# Editing a minibinder against a VOC family protein

Target, a VOC family protein: MKTIWIELAALDIDRANRFYAAVFGHDPIDVARGDGRAIVIIPGDPVVSLNETTGFLPDGHGTLPYFDVDASASEAVATVIEAGGSVVESISERPGYGFFALVADTEGNHFYVHSSTR

Starting binder: GKKIEFKRELTTPREKKIKELVEQFNAATDKAEKKKLFRKIVQQMAKLMLENRDPAYPVMFYDIYKAAKPDIQ

Co-folded model of the target and the binder:
Amino acid sequence: MKTIWIELAALDIDRANRFYAAVFGHDPIDVARGDGRAIVIIPGDPVVSLNETTGFLPDGHGTLPYFDVDASASEAVATVIEAGGSVVESISERPGYGFFALVADTEGNHFYVHSSTR
Amino acid sequence: GKKIEFKRELTTPREKKIKELVEQFNAATDKAEKKKLFRKIVQQMAKLMLENRDPAYPVMFYDIYKAAKPDIQ
Repeated sequence: MKTIWIELAALDIDRANRFYAAVFGHDPIDVARGDGRAIVIIPGDPVVSLNETTGFLPDGHGTLPYFDVDASASEAVATVIEAGGSVVESISERPGYGFFALVADTEGNHFYVHSSTR
Repeated sequence: GKKIEFKRELTTPREKKIKELVEQFNAATDKAEKKKLFRKIVQQMAKLMLENRDPAYPVMFYDIYKAAKPDIQ
């Protein structure tokens, strides 16, 4: 089984767009808008989209993505905070498996940051 | 990278616009031009998905990205 696409909810698409551009380290992506909805497509493997759509709400109580980052866990966490996100669980090591932090984006979606370095 | 191809006929005006951009991407040889065309494809796909929640469109875009990746990195 391979995940090819993840849709993330946004309450404020412009705020979410800035957060993920900073955290994923990609160039700015134009927001597409229509009929009171908005979407940003972040190319990648998997693809991630940010979706501002009535009834599609940010979630910290269900599905929990793990994102492997090129930076250290500390650098990634610092970027999350600077971009307006928050730390839910501080960086911890699992020997042999690296460093993990549970964070929230500006919208309230939770995800793990994973890195081989602190 | 590999030629971007579609697995079904594209018939609506938005779909035809995307097909035209993909044809231009496939024909281009300059990396900067391929990157510019890819950004346009992303934007048009985003607009398509706002217009129509067909679950085939995420799969279609993933195929486009995987084929384009070597030319746009």

All structures and binding changes described here were computed by a model, not measured.

## Mutant 1: P58->K/Y65->W

In this model, P58->K/Y65->W appeared to leave the binder far better at binding the target than the starting design, the first reference. Both edits lay in helix 3. P58 had rested against target W5, and K58 kept that contact while adding a salt bridge to target E7. Lysine suits such a site, with a hydrocarbon stem for the ring and a charged tip for the acid. W65 covered target P43 and G44 as Y65 had, and added a hydrogen bond to the G44 backbone. Either edit or both could have supplied the gain, and the pair was carried forward as the new reference.

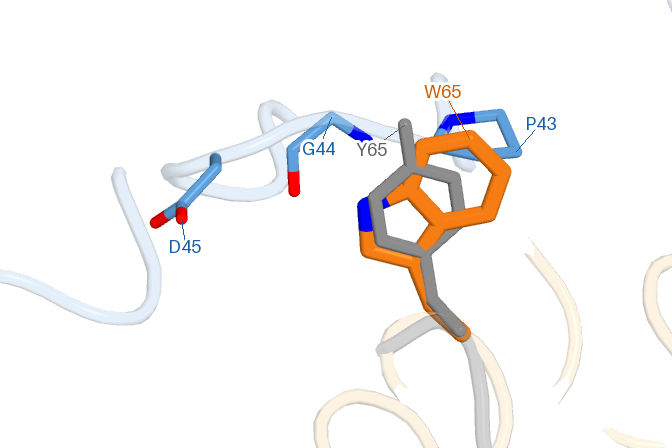
Y65->W beside target P43, G44 and D45, with the old side chain gray, the new one orange and target residues blue. The close-ups each come from a single predicted structure, whose polar contacts are dashed; the text follows the consensus of the predictions, so the two can differ.

## Mutant 2: M45->K

With M45->K in place, the target was predicted to be engaged far worse than by the reference. M45, in helix 2, had only grazed target I41, yet the mutant could not be placed reliably on the target. Losing so light a contact seemed too little to explain this. More likely, a charge was poorly tolerated beside the hydrophobic patch around target I41. The edit was dropped.

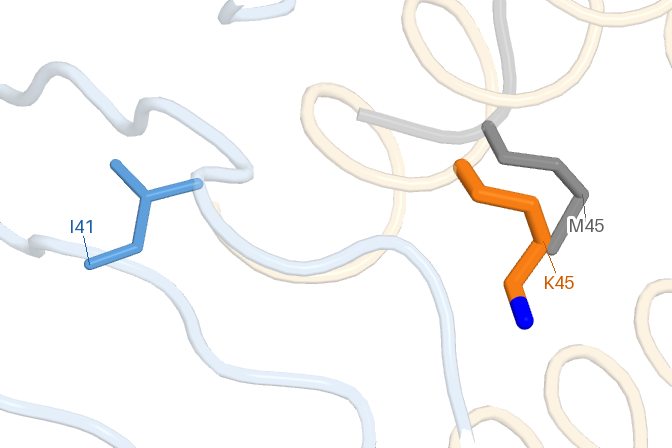
M45->K beside target I41.

## Mutant 3: Q43->Y

Once Q43->Y was made, the binder was expected to grip the target more tightly than the reference did. Q43, in helix 2, had only brushed target D30, V31 and A32, whereas tyrosine lay firmly against them. Its broad, rigid ring probably covered this stretch better than a flexible amide could. Nearby, binder R39 gained a salt bridge to target D30, and binder K47 gained contact with target A32 and a hydrogen bond to the backbone of target R33. This mutant became the reference.

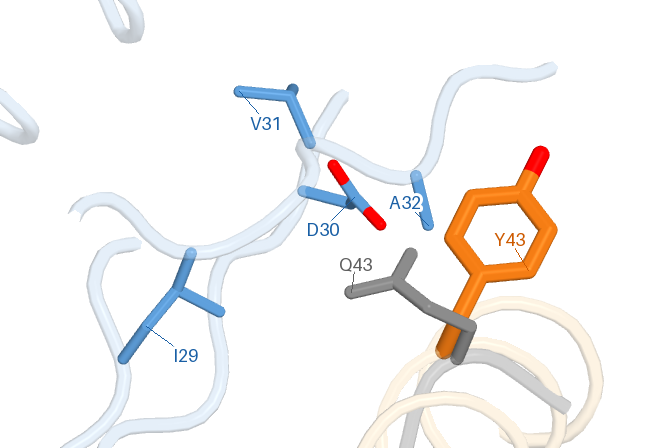
Q43->Y beside target I29, D30, V31 and A32.

## Mutant 4: V42->M/L50->Q/R53->D/K66->W

The binder bearing V42->M/L50->Q/R53->D/K66->W was predicted to engage the target far less tightly than the reference did. In helix 2, V42 had touched target I41, and L50 had nestled among target A32, R33, R37, A38 and I39, with a backbone hydrogen bond to R37. Binder loop residue R53 had sat near the like charge of target R37, while K66 in helix 3 had no lasting contact. No dependable complex emerged. A polar amide in place of the well-packed leucine was a plausible cause, though no edit was isolated. The reference stood.

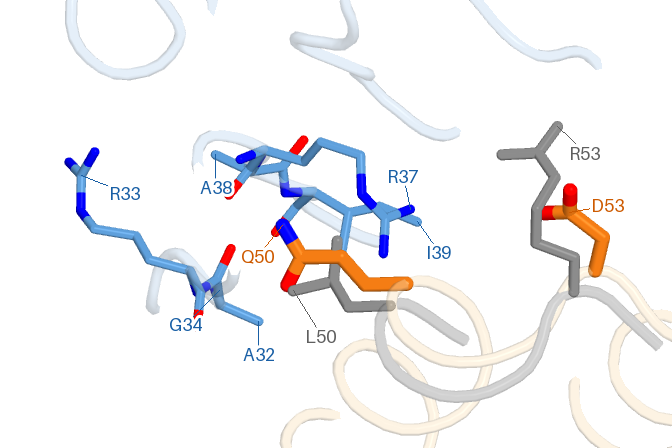
L50->Q/R53->D near target A32, R33, R37 and I39, with the mutant laid onto the earlier design's pose.

## Mutant 5: V42->F/L50->H

The model suggested that V42->F/L50->H left affinity far lower than before. It settled on no convincing binding mode, so the new contacts were unknown. Phenylalanine may have fitted poorly where the compact valine met target I41, and histidine put a flat, polar ring where leucine had lain between target A32 and I39. Neither edit was kept.

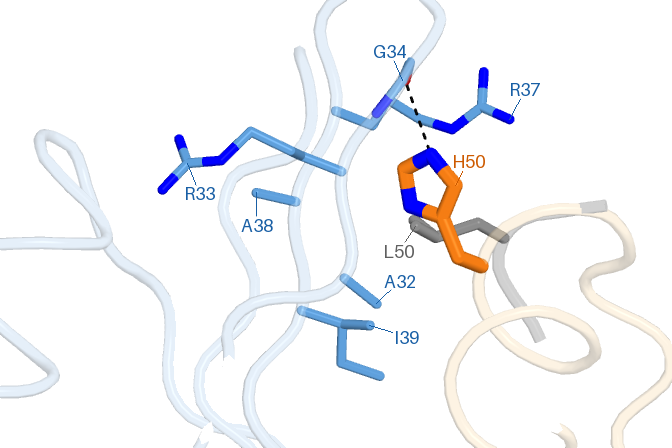
L50->H near target A32, R33, R37 and I39.

## Mutant 6: M49->S/L50->R/K58->P/F61->Q

When the binder took on M49->S/L50->R/K58->P/F61->Q, its predicted engagement with the target was severely impaired. M49 in helix 2 and F61 in helix 3 had both leaned on target W5 and I41, with F61 also reaching target P43 and V47. The edits made these positions and L50 polar, and removed the lysine that paired with target E7. The mutant's placement was uncertain, probably because so much hydrophobic surface vanished at once. The reference was unchanged.

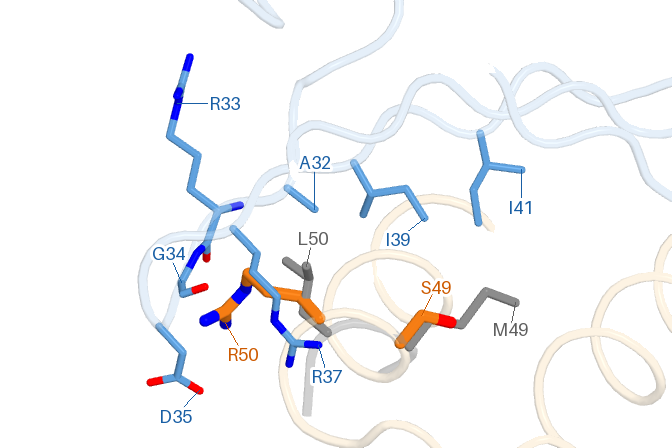
L50->R/M49->S near target A32, R37, I39 and I41.

## Mutant 7: V42->A/Y43->L

In this model, V42->A/Y43->L appeared to leave the binder worse at binding than the reference. A42 scarcely reached target I41, and L43 kept target D30 and A32 but lost V31. Binder K47 also lost its contact with target A32 and its hydrogen bond to the target R33 backbone. The smaller side chains seemed to thin the packing along helix 2, and they were not carried forward.

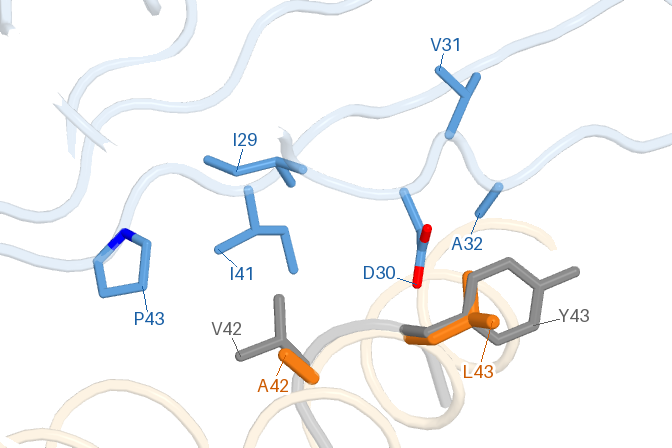
Y43->L/V42->A near target D30, V31, A32 and I41.

## Mutant 8: F61->Q/Y62->E

With F61->Q/Y62->E in place, modelled engagement was far worse than for the reference. F61 had filled the hydrophobic site formed by target W5, I41, P43 and V47. Its helix 3 neighbour Y62 had lain against target I4 and D45 and hydrogen-bonded to target K2 and D45. Without the rings, no trustworthy complex was found. Lost packing was the likely cause, perhaps worsened by repulsion between the new glutamate and target D45. Both edits were discarded.

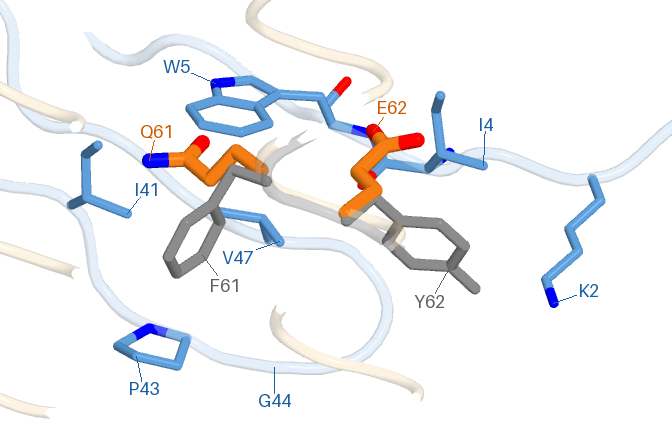
Y62->E/F61->Q near target K2, I4, W5, I41 and V47, with the mutant laid onto the earlier design's pose.

## Mutant 9: K58->A/W65->Y

Once K58->A/W65->Y was made, the binder was expected to grip the target far more loosely than the reference did. A58 still met target W5 but could not pair with target E7. Y65 touched target P43, G44 and D45 but lacked the hydrogen bond to the G44 backbone. Elsewhere, binder R39 lost its salt bridge to target D30, and binder M49 came away from target I41. Binder R53 picked up a salt bridge to target E7, which evidently did not compensate. The reference kept K58 and W65.

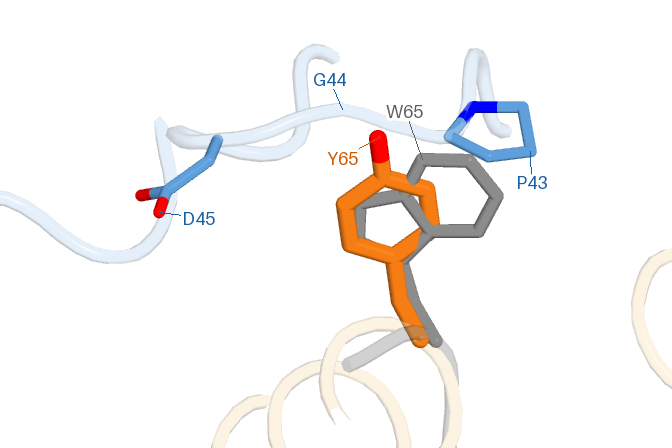
W65->Y beside target P43, G44 and D45.

## Mutant 10: F38->H/A46->I

The binder bearing F38->H/A46->I was computed to engage the target far less tightly than the reference did. In helix 2, F38 had rested on target P43 and A46 on target I41. The mutant gave no reliable arrangement to inspect. Where an alanine already touches the target there is usually little spare room, so isoleucine may have pushed the helix away. Histidine may also have been too polar a partner for the proline. The reference stood.

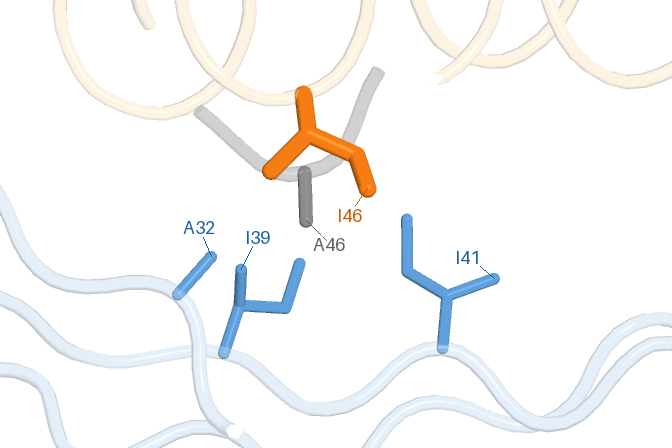
A46->I beside target A32, I39 and I41.

## Mutant 11: F61->Y

The model suggested that F61->Y left affinity far lower than before. The edit added only a hydroxyl, yet the binder could no longer be positioned with confidence. F61 had sat among target W5, I41, P43 and V47, a site that probably offered the hydroxyl neither room nor a good hydrogen-bond partner. An intolerance of polar groups also fitted both earlier mutants containing F61->Q. Phenylalanine was retained.

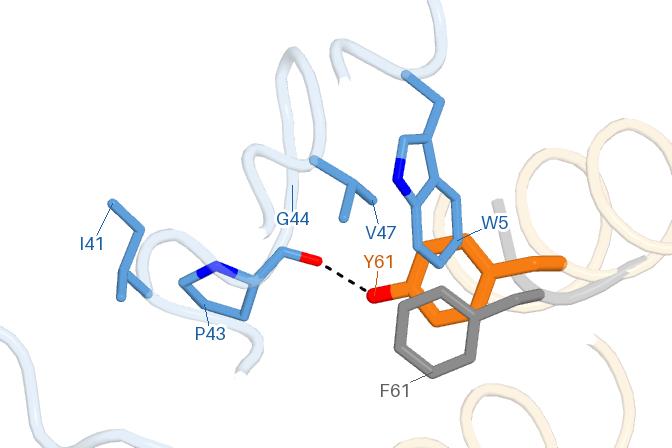
F61->Y among target W5, I41, P43, G44 and V47.

## Mutant 12: F38->A/Y43->H

When the binder took on F38->A/Y43->H, its predicted engagement was greatly impaired. A38 no longer reached target P43, and H43 kept target A32 but gave up D30 and V31. In helix 3, W65 also lost its hydrogen bond to the target G44 backbone. Shrinking both aromatic side chains apparently left too little coverage, although their shares of the loss could not be separated. Neither edit was kept.

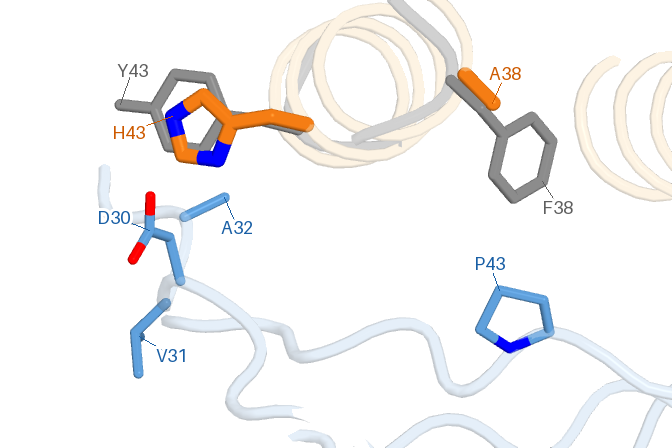
Y43->H/F38->A near target D30, V31, A32 and P43.

## Mutant 13: E9->K/I18->L/L48->V/R53->P

In this model, E9->K/I18->L/L48->V/R53->P appeared to leave the binder better at binding than the reference. Binder positions 9 in a loop, 18 in helix 1 and 48 in helix 2 had no persistent target contact before or after. P53 had none either, but the edit removed a positive charge near target R37, and binder M45 now settled against target I41. Relief of repulsion or a stiffer loop may have helped. R53->D had also removed that charge in mutant 4, where other edits could have masked any benefit. The contacts did not single out a cause, and all four edits entered the new reference.

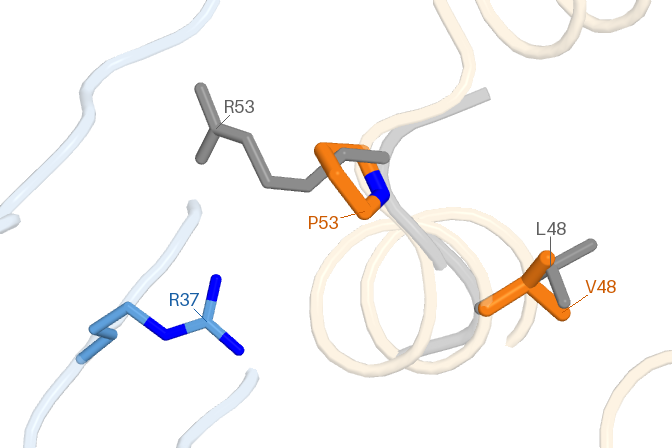
R53->P/L48->V shown with target R37.

## Mutant 14: F38->Y/V42->Y

With F38->Y/V42->Y in place, the target was predicted to be engaged far worse than by the reference. Y38 still lay on target P43, and Y42 kept target I41 while adding target I29 and P43, so the contacts did not explain the loss. Partly buried hydroxyls or extra bulk at binder position 42 may have cost more than the wider contact returned. The edits were dropped.

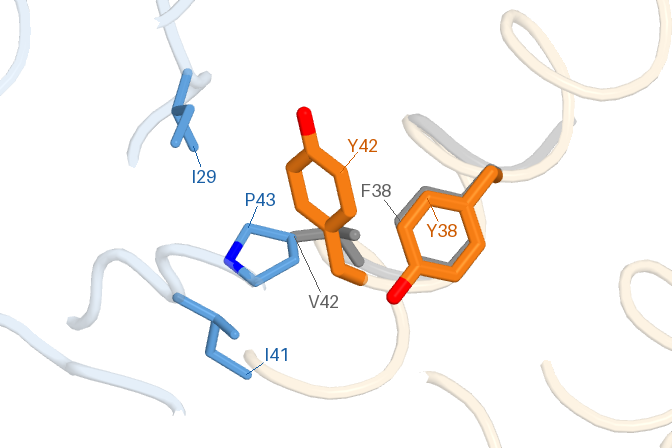
V42->Y/F38->Y beside target I29, I41 and P43.

## Mutant 15: L50->I/V59->A

Once L50->I/V59->A was made, the binder was expected to grip the target about as tightly as the reference did. I50 kept target A32, R33 and I39 and the backbone hydrogen bond to target R37, while its packing shifted from R37 to G34. In helix 3, A59 skimmed target I4 as lightly as V59 had. Binder position 50 thus seemed to accept another branched hydrocarbon, and position 59 seemed to contribute little. With no clear gain, the reference stayed.

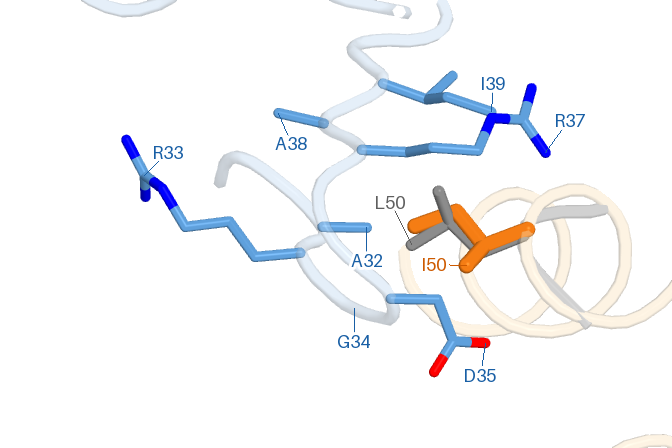
L50->I near target A32, R33, G34, R37 and I39.

## Mutant 16: V42->L/Y43->R/K58->P/Y62->H

The binder bearing V42->L/Y43->R/K58->P/Y62->H was predicted to engage the target far less tightly than the reference did. L42 reached target P43 as well as I41, but R43 traded tyrosine's packing for a salt bridge to target D30. P58 kept target W5 and lost E7, while H62 kept target I4 and lost the hydrogen bonds to K2 and D45.

Binder A46, K47 and M49 also came away from target I39, A32 and I41, respectively. Target D45 gained a hydrogen bond from binder W65 and a salt bridge from binder K69, but the new polar links apparently could not replace what was lost. The reference was unchanged.

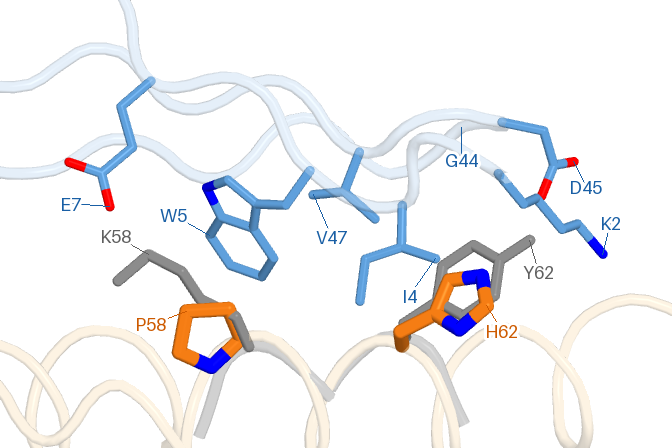
Y62->H/K58->P near target K2, I4, W5, E7 and D45.

## Mutant 17: K58->G

The model suggested that K58->G left affinity far lower than before. Glycine lost the salt bridge to target E7 and kept only faint contact with target W5, and binder M49 slipped off target I41. This lone edit showed that the lysine mattered to the prediction even with W65 present. Glycine may also have loosened helix 3, but the missing reach to target E7 was a feature shared with alanine and proline here. K58 was retained.

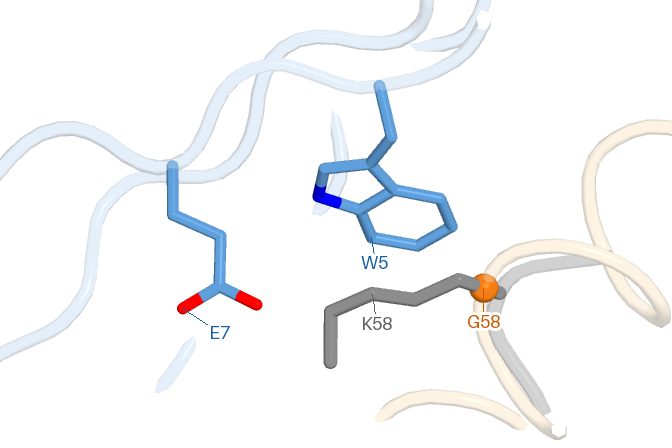
K58->G beside target W5 and E7.

## The final design

The best design was mutant 13, predicted to bind far better than the start. It carried E9->K/I18->L/Q43->Y/L48->V/R53->P/P58->K/Y65->W, and its interface was modelled with confidence.

Final binder: GKKIEFKRKLTTPREKKLKELVEQFNAATDKAEKKKLFRKIVYQMAKVMLENPDPAYKVMFYDIWKAAKPDIQ

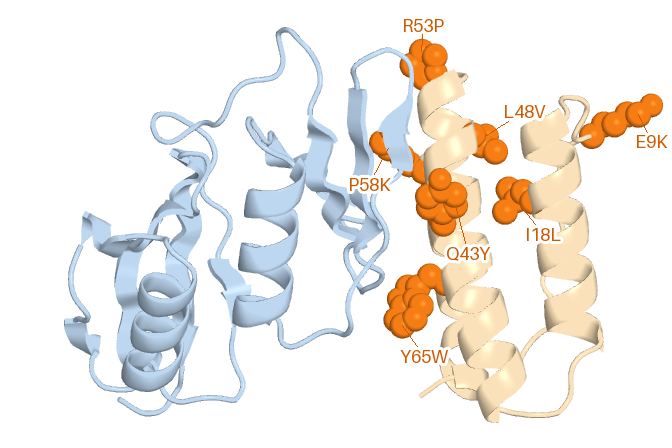
The whole final complex, with the target pale blue, the binder pale orange and side chains that differ from the start as orange spheres.

## What this target wants from a binder

The predictions favored a closely fitted hydrophobic centre, laid by helices 2 and 3 over target W5, I39, I41, P43 and V47. Binder F38, V42, M45, A46, M49, L50 and F61 supplied it. Single edits supported phenylalanine over tyrosine at 61 and methionine over lysine at 45. Combined edits pointed, less firmly, to phenylalanine at 38, valine at 42, a small residue at 46, a nonpolar one at 49, and leucine or isoleucine at 50.

Around that centre, the predictions favored side chains that packed as well as carrying a polar group. Binder K58 lay along target W5 and paired with E7, binder Y62 linked target K2 and D45, and binder W65 covered target P43 while bonding to the G44 backbone. Binder Y43 spanned target D30 to A32, with binder K47 holding the target R33 backbone nearby.

The predictions disfavored charges or hydroxyls in the hydrophobic centre, shrinking the aromatic side chains, and giving up packing for extra salt bridges. More tentatively, they also disfavored a positive charge beside target R37.